# Shaping a minibinder against WhiB

A tryptophan in the C-terminal tail of WhiB, a transcription factor from Streptomyces, offered a broad aromatic surface at one end of the binding site. The rest of the site combined an arginine-rich helix, a second tryptophan and the N-terminal region.

Target sequence: MHRMTSTQARRMRRPVLQAAIDAGAKCVQADPDLFFRADGEPASTWQAQRAEAIRFCHGCPVRSACEELALRDGDGNDRIDDLVRGGRSGSELATLRVLQAQRLKAAITADEASDQEWSELATLAVELGSEARRMPTRSGGMPHQAELLSQQNERIAELAAKLAVVRTARRARTGWEVAA

Starting 76-residue minibinder: SEEIKKAYEEAKKLRKENKEDEYIKVSKKLYDLVSEFLSKKGLDINNYIAIDVVEPPPLISIEDLEQIYYLYEIYS

The two are predicted to dock like this:
């Protein structure tokens, strides 16, 4: 399993970060309760458990992906220390989230835009396929059939135009970096 | 594979050199190679990266190029 760096994690979209975690997270081999303070757990017991959880995460090749998603998800609380995620205590995550607020806002916005684009492309592809396969309801005479086919062709053209708009928007935002 | 790594490095070089036509070809080659690699593992690249696969060739952003290559590394 290839190790993801913090720099890489910060540039990745949520689905890729999740894929890295699903494929490489070592915590799937551990008791999930290790990473959360139980109700009523004494503070000294939790402090030892927290240290063990953090140490476990240090060996994980995708720790940086876990940390990045924890930050984007808003996990952690500066007043309640009851979890470890991405090798960070809840209070550490809260502190990092404040320090990195501008970057995280941009990352979350980019995740939402990417998800919206994916959802729109998937929806348009499904709708286009459904319309292309639709057989107009049989009715009397050839003139009614021709009208139904014309209406179907109009809907296909409209869907294709919407897809082209999404594609054009994607090209516009991918700009070229000038060599420097 | 070495072909995937070479395509990724070449695409990055072409992007820095501002060679758009060559970049489009090489980045699409990378996409196709990684898509085929993932498909052999029962995975669909479109579940991870929002690329329009209905009408070729899409312009692959440098951000997406990195994600395509990392998907290969995740599952290699």
């Amino acid at each position: 399993m290839h190790r993801m760096t913090s720099t890489q994690a910060r540039r990745m979209r949520r689905p890729v970060l999740q894929a890295a975690i699903d494929a490489g997270a070592k915590c799937v081999q551990a008791d999930p309760d290790l990473f959360f303070r139980a109700d009523g757990e004494p503070a000294s017991t939790w402090q030892a458990q927290r240290a063990e959880a953090i140490r476990f995460c240090h060996g994980c090749p995708v720790r940086s992906a876990c940390e990045e998603l924890a930050l984007r998800d808003g996990d952690g609380n500066d007043r309640i220390d009851d979890l470890v995620r991405g090798g960070r205590s809840g209070s550490e995550l809260a502190t990092l989230r404040v320090l990195q607020a501008q970057r995280l806002k941009a990352a979350i916005t980019a995740d939402e835009a990417s998800d919206q684009e994916w959802s729109e492309l998937a929806t348009l592809a499904v709708e286009l396929g459904s319309e292309a396969r639709r057989m107009p309801t049989r009715s009397g005479g050839m003139p009614h059939q021709a009208e139904l086919l014309s209406q179907q062709n109009e809907r296909i053209a409209e869907l294709a135009a919407k897809l082209a708009v999404v594609r054009t928007a994607r090209r516009a935002r991918t700009g070229w970096e000038v060599a420097a | 594979s070495e072909e995937i790594k070479k395509a990724y490095e070449e695409a990055k070089k072409l992007r820095k050199e501002n060679k758009e036509d060559e970049y489009i070809k090489v980045s699409k080659k990378l996409y196709d190679l990684v898509s085929e690699f993932l498909s052999k593992k029962g995975l669909d690249i479109n579940n991870y990266i929002a690329i329009d696969v209905v009408e070729p060739p899409p312009l692959i952003s440098i951000e997406d190029l990195e994600q395509i290559y990392y998907l290969y590394e995740i599952y290699s």

All structures and outcomes here were computed, and none was confirmed by experiment.

The binder's first two helices met the tail tryptophan, Trp176. Its long loop ran past target Trp118, Arg167 and Arg170, while helix 3 lay along the target's N-terminal region. Each design was made from the template, meaning the best design so far, and its mutations were carried forward only if it improved on that template.

## The tail and the arginine-rich helix

The binder bearing E20K and D64E was predicted to engage the target more tightly than the starting template did. In helix 2, Lys20 gave up the glutamate's salt bridge to target Arg171 but stayed against Trp176. In helix 3, the longer Glu64 preserved a salt bridge to target Arg170. The contacts did not explain the gain, and neither mutation could be credited alone. Both entered the template.

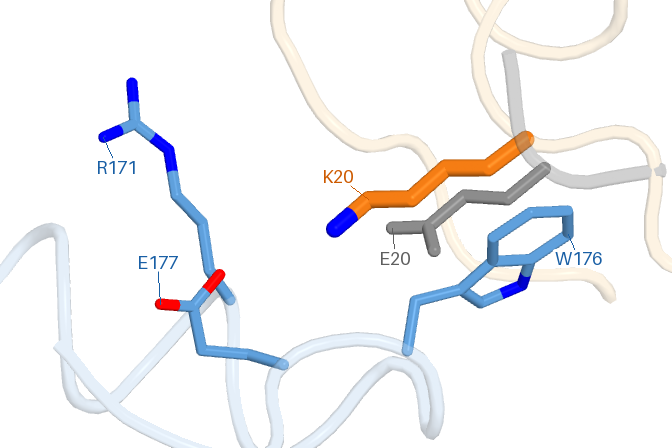
E20K beside target Arg171, Trp176 and Glu177, with the old side chain gray, the new one orange and target residues blue. In every panel, a dashed line is a polar contact in that particular model; some don't hold up in repeat predictions, and the text doesn't count them.

V54S was likely beneficial for binding, relative to the template. In the long loop, valine had only grazed target Arg167, whereas Ser54 made a backbone hydrogen bond to target Arg171. Binder Ala50 also regained a backbone hydrogen bond to target Arg170. A small polar residue may have let the loop settle more comfortably among these charged side chains. Ser54 was carried forward.

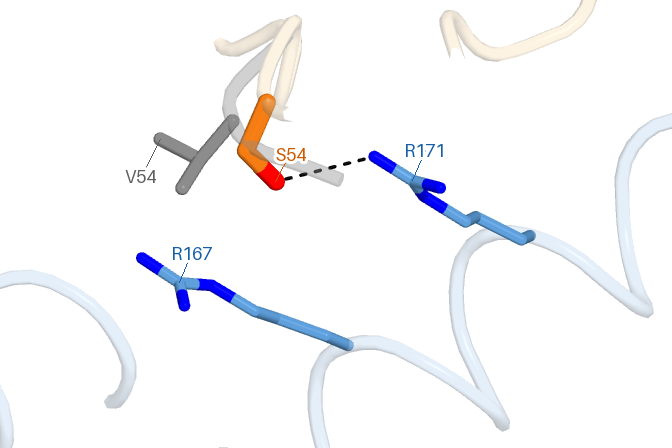
V54S near target Arg167 and Arg171, with the old binder laid onto the new pose.

## The long loop and the start of helix 3

Modelled binding by the P57N and E63Y variant resembled that of the template. Loop position 57 had no lasting contact with either side chain. Tyr63, early in helix 3, leaned on target Arg11 where the template's glutamate had no stable partner, but contacts elsewhere were both gained and lost. Neither mutation was kept.

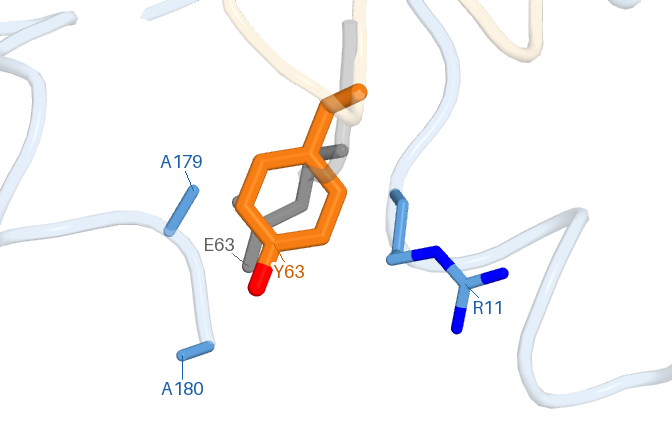
E63Y with target Arg11, Ala179 and Ala180.

Predicted affinity after A50P and E64D stood level with that of the template. In the loop, Pro50 preserved alanine's contact with target Trp118 and its backbone hydrogen bond to Arg170. The shorter Asp64 lost the salt bridge to that arginine, suggesting that this ion pair was dispensable here.

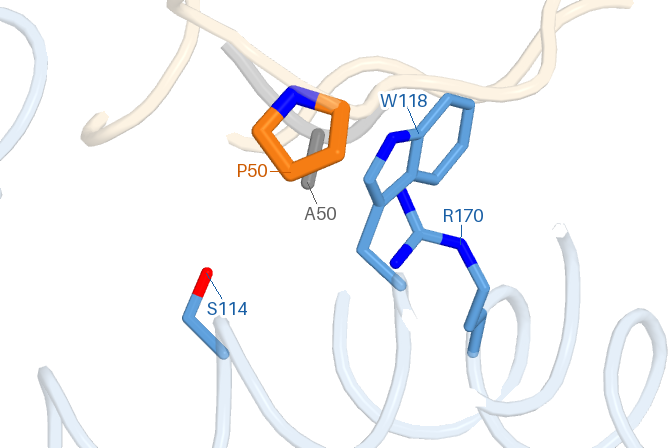
A50P with target Ser114, Trp118 and Arg170.

The binder bearing E63Y alone was expected to hold the target about as tightly as the template did. The tyrosine again rested against target Arg11, a common pairing of an aromatic ring with a cationic side chain. The loop exchanged some contacts with the target's arginine-rich helix, which may have offset any benefit.

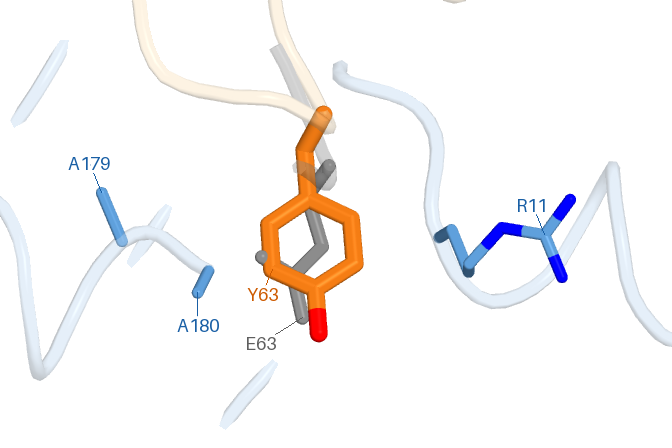
E63Y near target Arg11, Ala179 and Ala180.

Together, K19Y and A50Y were likely neutral for binding. Position 19, between the binder's first two helices, only brushed target Trp176 with either residue. Tyr50 extended across target Trp118 to Leu121 but lost alanine's backbone hydrogen bond to Arg170. The loop evidently had room for a ring, though the template stayed unchanged.

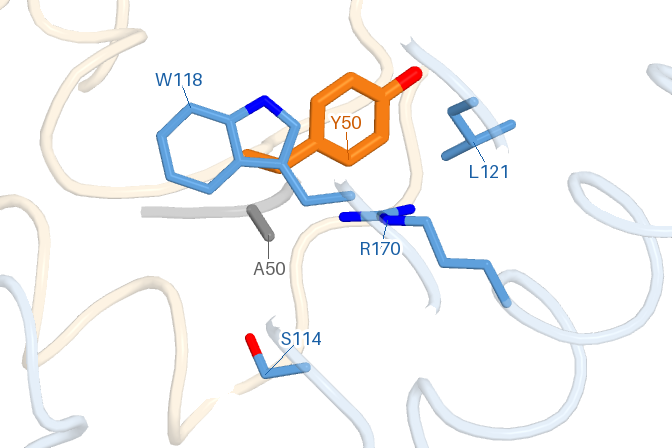
A50Y with target Ser114, Trp118, Leu121 and Arg170.

Computed binding by the variant with only A50P resembled that of the template. Proline still lay against target Trp118. Its backbone hydrogen bond to target Arg170 was absent, but binder Leu59 formed one instead, so the loop appeared to accommodate the more rigid residue.

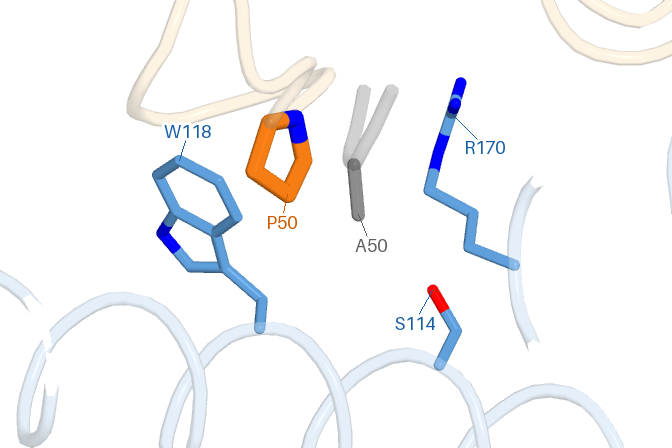
A50P beside target Ser114, Trp118 and Arg170.

Predicted affinity after Y23I and Y48F stood below that of the template. In helix 2, Ile23 lost the tyrosine's contact with target Trp176, although neighboring binder Ile24 picked one up. In the loop, Phe48 met target Ala19 just as tyrosine had. The missing ring at position 23 was the more visible cause, but removing the hydroxyl at 48 could also have mattered.

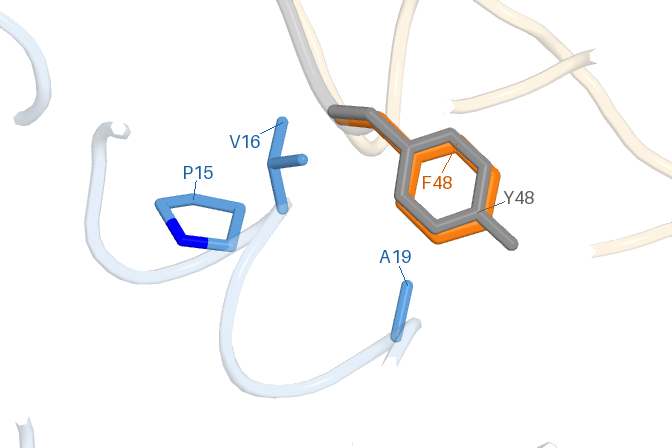
Y48F with target Pro15, Val16 and Ala19.

The binder bearing I62E, E63Y and E64D was predicted to engage the target far less tightly than the template did. Tyr63 hydrogen-bonded to target Arg11 and Arg13, while Asp64 lost the salt bridge to target Arg170. Position 62 had no persistent target contact before or after. Because the other two mutations had been tolerated in earlier designs, suspicion fell on I62E: replacing a hydrophobic residue with a charge may have disturbed how helix 3 sat within the binder.

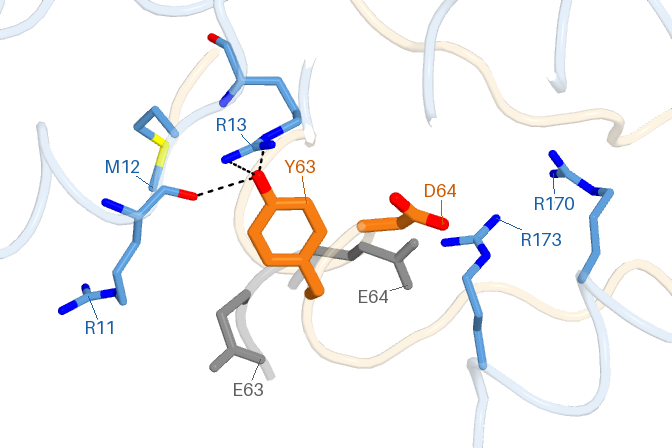
E63Y and E64D with target Arg11, Met12, Arg13, Arg170 and Arg173.

## Around the two tryptophans

R15F, N46Q and A50P were likely neutral as a group, relative to the template. In helix 1, Phe15 stayed against target Trp176 but could not reproduce arginine's hydrogen bonds to the backbone of Trp176 and Val178. Loop residues Gln46 and Pro50 both maintained contact with target Trp118. A new salt bridge from binder Glu55 to target Arg171 may have helped compensate.

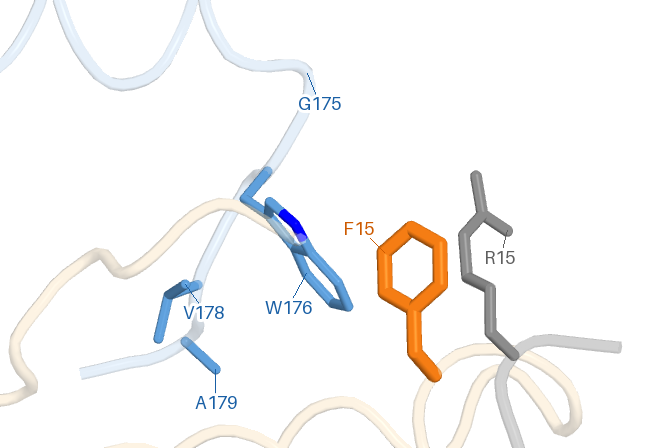
R15F with target Gly175, Trp176, Val178 and Ala179.

Modelled binding by the K20G, L59I and L71K variant trailed that of the template by a wide margin. In the template, Lys20 had touched target Trp176, loop residue Leu59 had covered target Thr174 through Trp176, and Leu71 of helix 3 had skimmed target Val16 and Ala19. The variant could not be placed reliably, so its contacts were unknown. Glycine in a helix, altered branching in the loop and a charge near a nonpolar patch were all plausible liabilities.

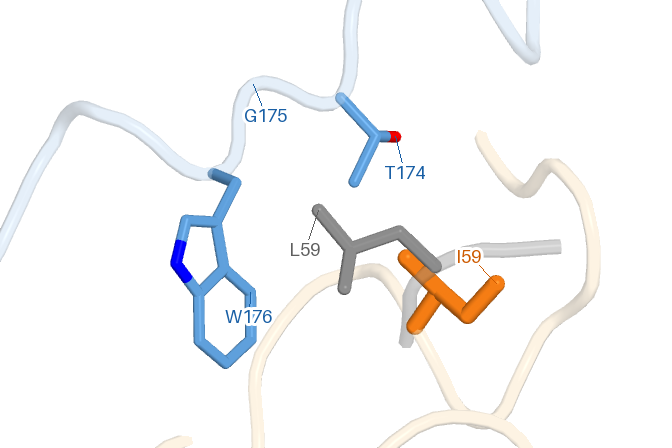
L59I near target Thr174, Gly175 and Trp176, with the variant laid onto the earlier design's pose.

## Along the target's N-terminal region

Computed affinity after I74W stood far below that of the template. Near the end of helix 3, isoleucine had fitted against target Met1, Ala19 and Ala20. Tryptophan instead spread over target His2, Arg3, Met4, Ala20 and Val62, while binder Tyr70 lost its contact with Met4. The bulky ring probably disrupted a close fit, showing that wider contact need not mean better packing.

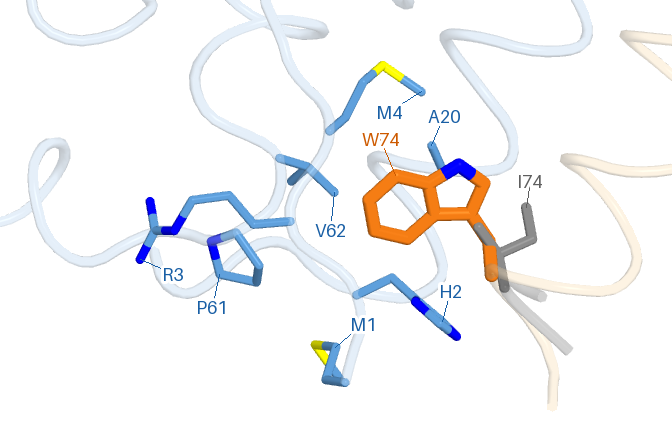
I74W with target Met1, His2, Arg3, Met4, Ala20 and Val62.

The binder bearing K20E, L71I and E73K was expected to engage the target less tightly than the template did. Glu20 recovered its salt bridge to target Arg171. In helix 3, Ile71 met target Val16 and Lys73 remained against target His2. These contacts offered no clear reason for the decline, although a positive charge at 73 might have been unwelcome near the target's basic N terminus.

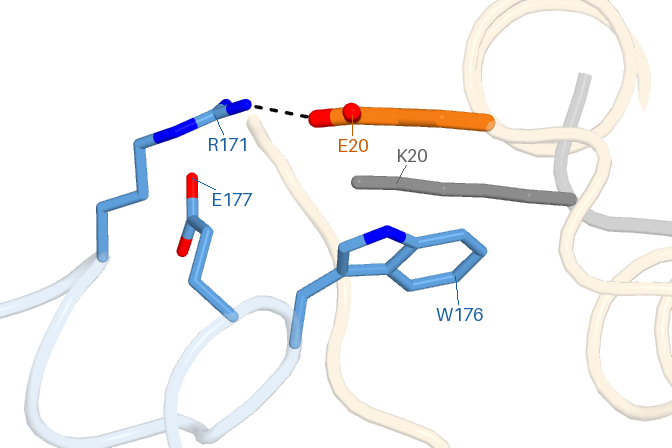
K20E with target Arg171, Trp176 and Glu177.

I49V, A50P and E63Y together were likely beneficial for binding, relative to the template. Loop residue Val49 made only glancing contact, like the isoleucine before it. Pro50, however, now touched target Arg13 as well as Trp118, and Tyr63 lay against target Arg11. Nearby, binder Tyr48 gained a backbone hydrogen bond to target Arg13 and contact with Pro15, suggesting that the loop had reseated. A50P and E63Y had each been neutral alone, so the gain could have come from I49V or from the combination. All three entered the template.

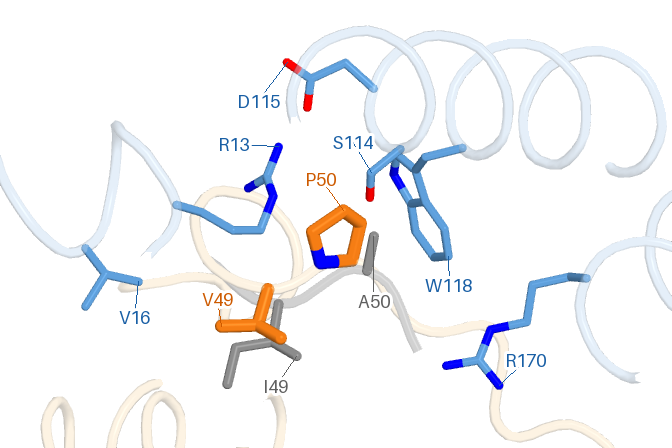
A50P and I49V with target Arg13, Val16, Trp118 and Arg170.

Predicted binding by the E73R variant fell far behind that of the new template. Glu73 had made a backbone hydrogen bond to target His2, and arginine still hydrogen-bonded to that residue and pressed against it. Farther away, binder Arg15 and Asn18 lost hydrogen bonds to target Trp176, as did binder Tyr48 to target Arg13. Reversing the charge beside an arginine-rich region may have shifted the whole binder.

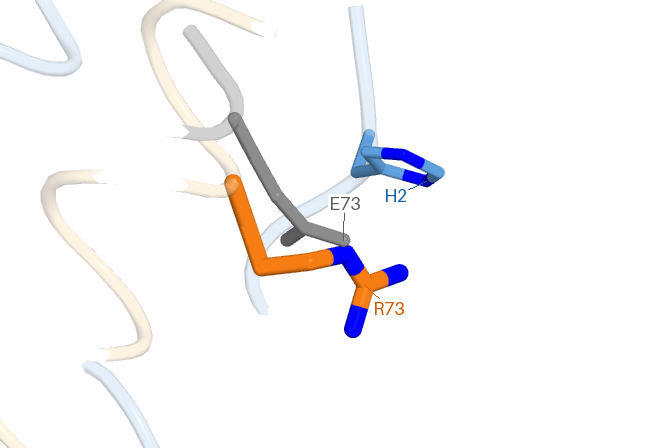
E73R beside target His2.

## Polar contacts across the interface

Modelled affinity after R15V, S61P and Y75L stood far below that of the template. Val15 touched target Trp176 and Glu177 but lacked arginine's hydrogen bond to the tail backbone. Pro61, just before helix 3, settled against target Thr174, while Leu75 at the helix's far end remained peripheral. Binder Tyr48 and Pro50 also lost their hold on target Arg13. An earlier design had tolerated Phe15, so the missing arginine hydrogen bond alone seemed an insufficient explanation.

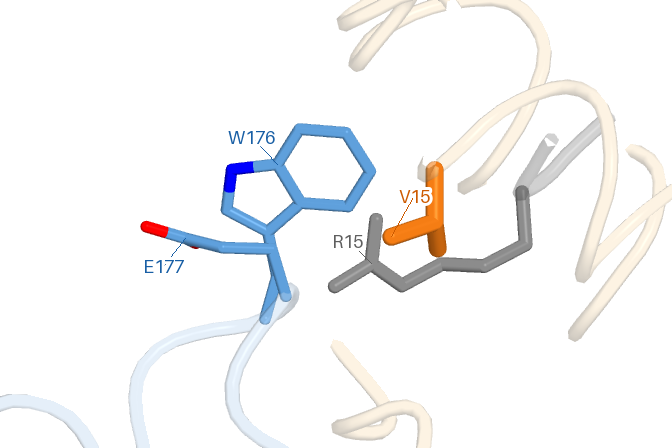
R15V with target Trp176 and Glu177.

The binder bearing K19D, E64F and Q67N was predicted to hold the target much less tightly than the template did. Asp19 lost a faint contact with target Trp176, and Phe64 traded the salt bridge to target Arg170 for contact with Thr174. Midway along helix 3, Asn67 retained glutamine's partners and added a hydrogen bond to the backbone of target Arg11. Binder Tyr48 and Pro50 again parted from target Arg13, hinting that the local gains came at the expense of the overall fit.

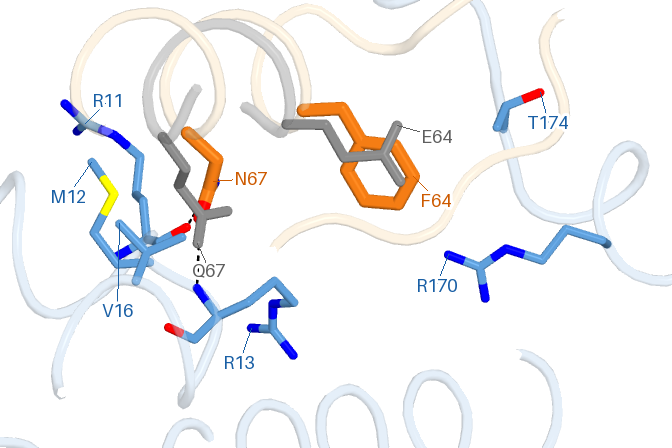
Q67N and E64F with target Arg11, Met12, Arg13, Val16, Arg170 and Thr174.

R15Q with D52N was likely detrimental to binding, relative to the template. Gln15 stayed against target Trp176 without hydrogen-bonding to its backbone. In the loop, neutral Asn52 lost aspartate's salt bridge to target Arg167 and its contact with Leu121. Either loss could have contributed, and neither mutation was kept.

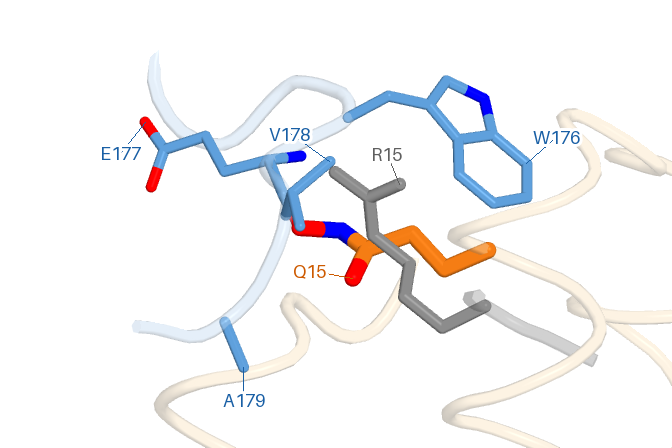
R15Q with target Trp176, Glu177, Val178 and Ala179.

## The whole interface

The best design combined E20K, I49V, A50P, V54S, E63Y and D64E, and its predicted binding far surpassed that of the starting minibinder.

Final sequence: SEEIKKAYEEAKKLRKENKKDEYIKVSKKLYDLVSEFLSKKGLDINNYVPIDVSEPPPLISIYELEQIYYLYEIYS

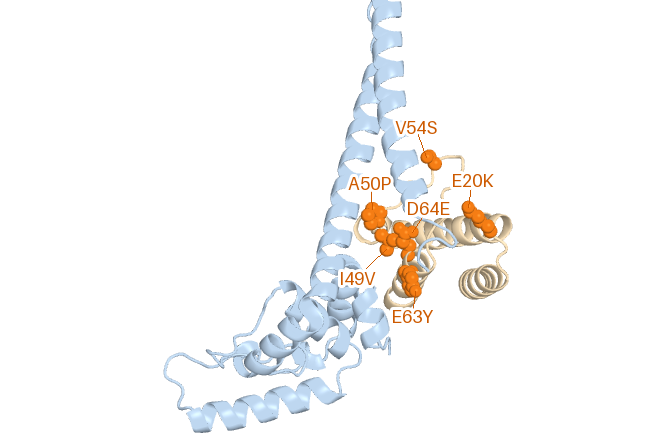
The final complex, with the target pale blue, the binder pale orange and side chains that differ from the start as orange spheres.

The predictions favored a binder that surrounded target Trp176 with Arg15, Lys20, aromatic Tyr23 and aliphatic Leu59. In the long loop, they favored acidic Asp52 and small, polar Ser54 facing target Arg167 and Arg171. Binder position 50 accepted alanine, proline or tyrosine against target Trp118, with proline part of a gain only alongside Val49 and Tyr63. In helix 3, the preferred design placed glutamates at 64 and 66 opposite target Arg170 and Arg11, and laid Gln67, Tyr70, Leu71 and Ile74 along the target's N-terminal region.

The clearest changes to avoid, each computed in isolation, were bulky tryptophan at binder position 74 and arginine in place of Glu73. Combined mutations argued more tentatively against adding a charge at 62, removing the ring at 23 or neutralizing Asp52. Overall, the predictions favored acidic or small polar residues near the target's arginine-rich helix and moderately sized hydrophobic residues against its valine and alanine patch.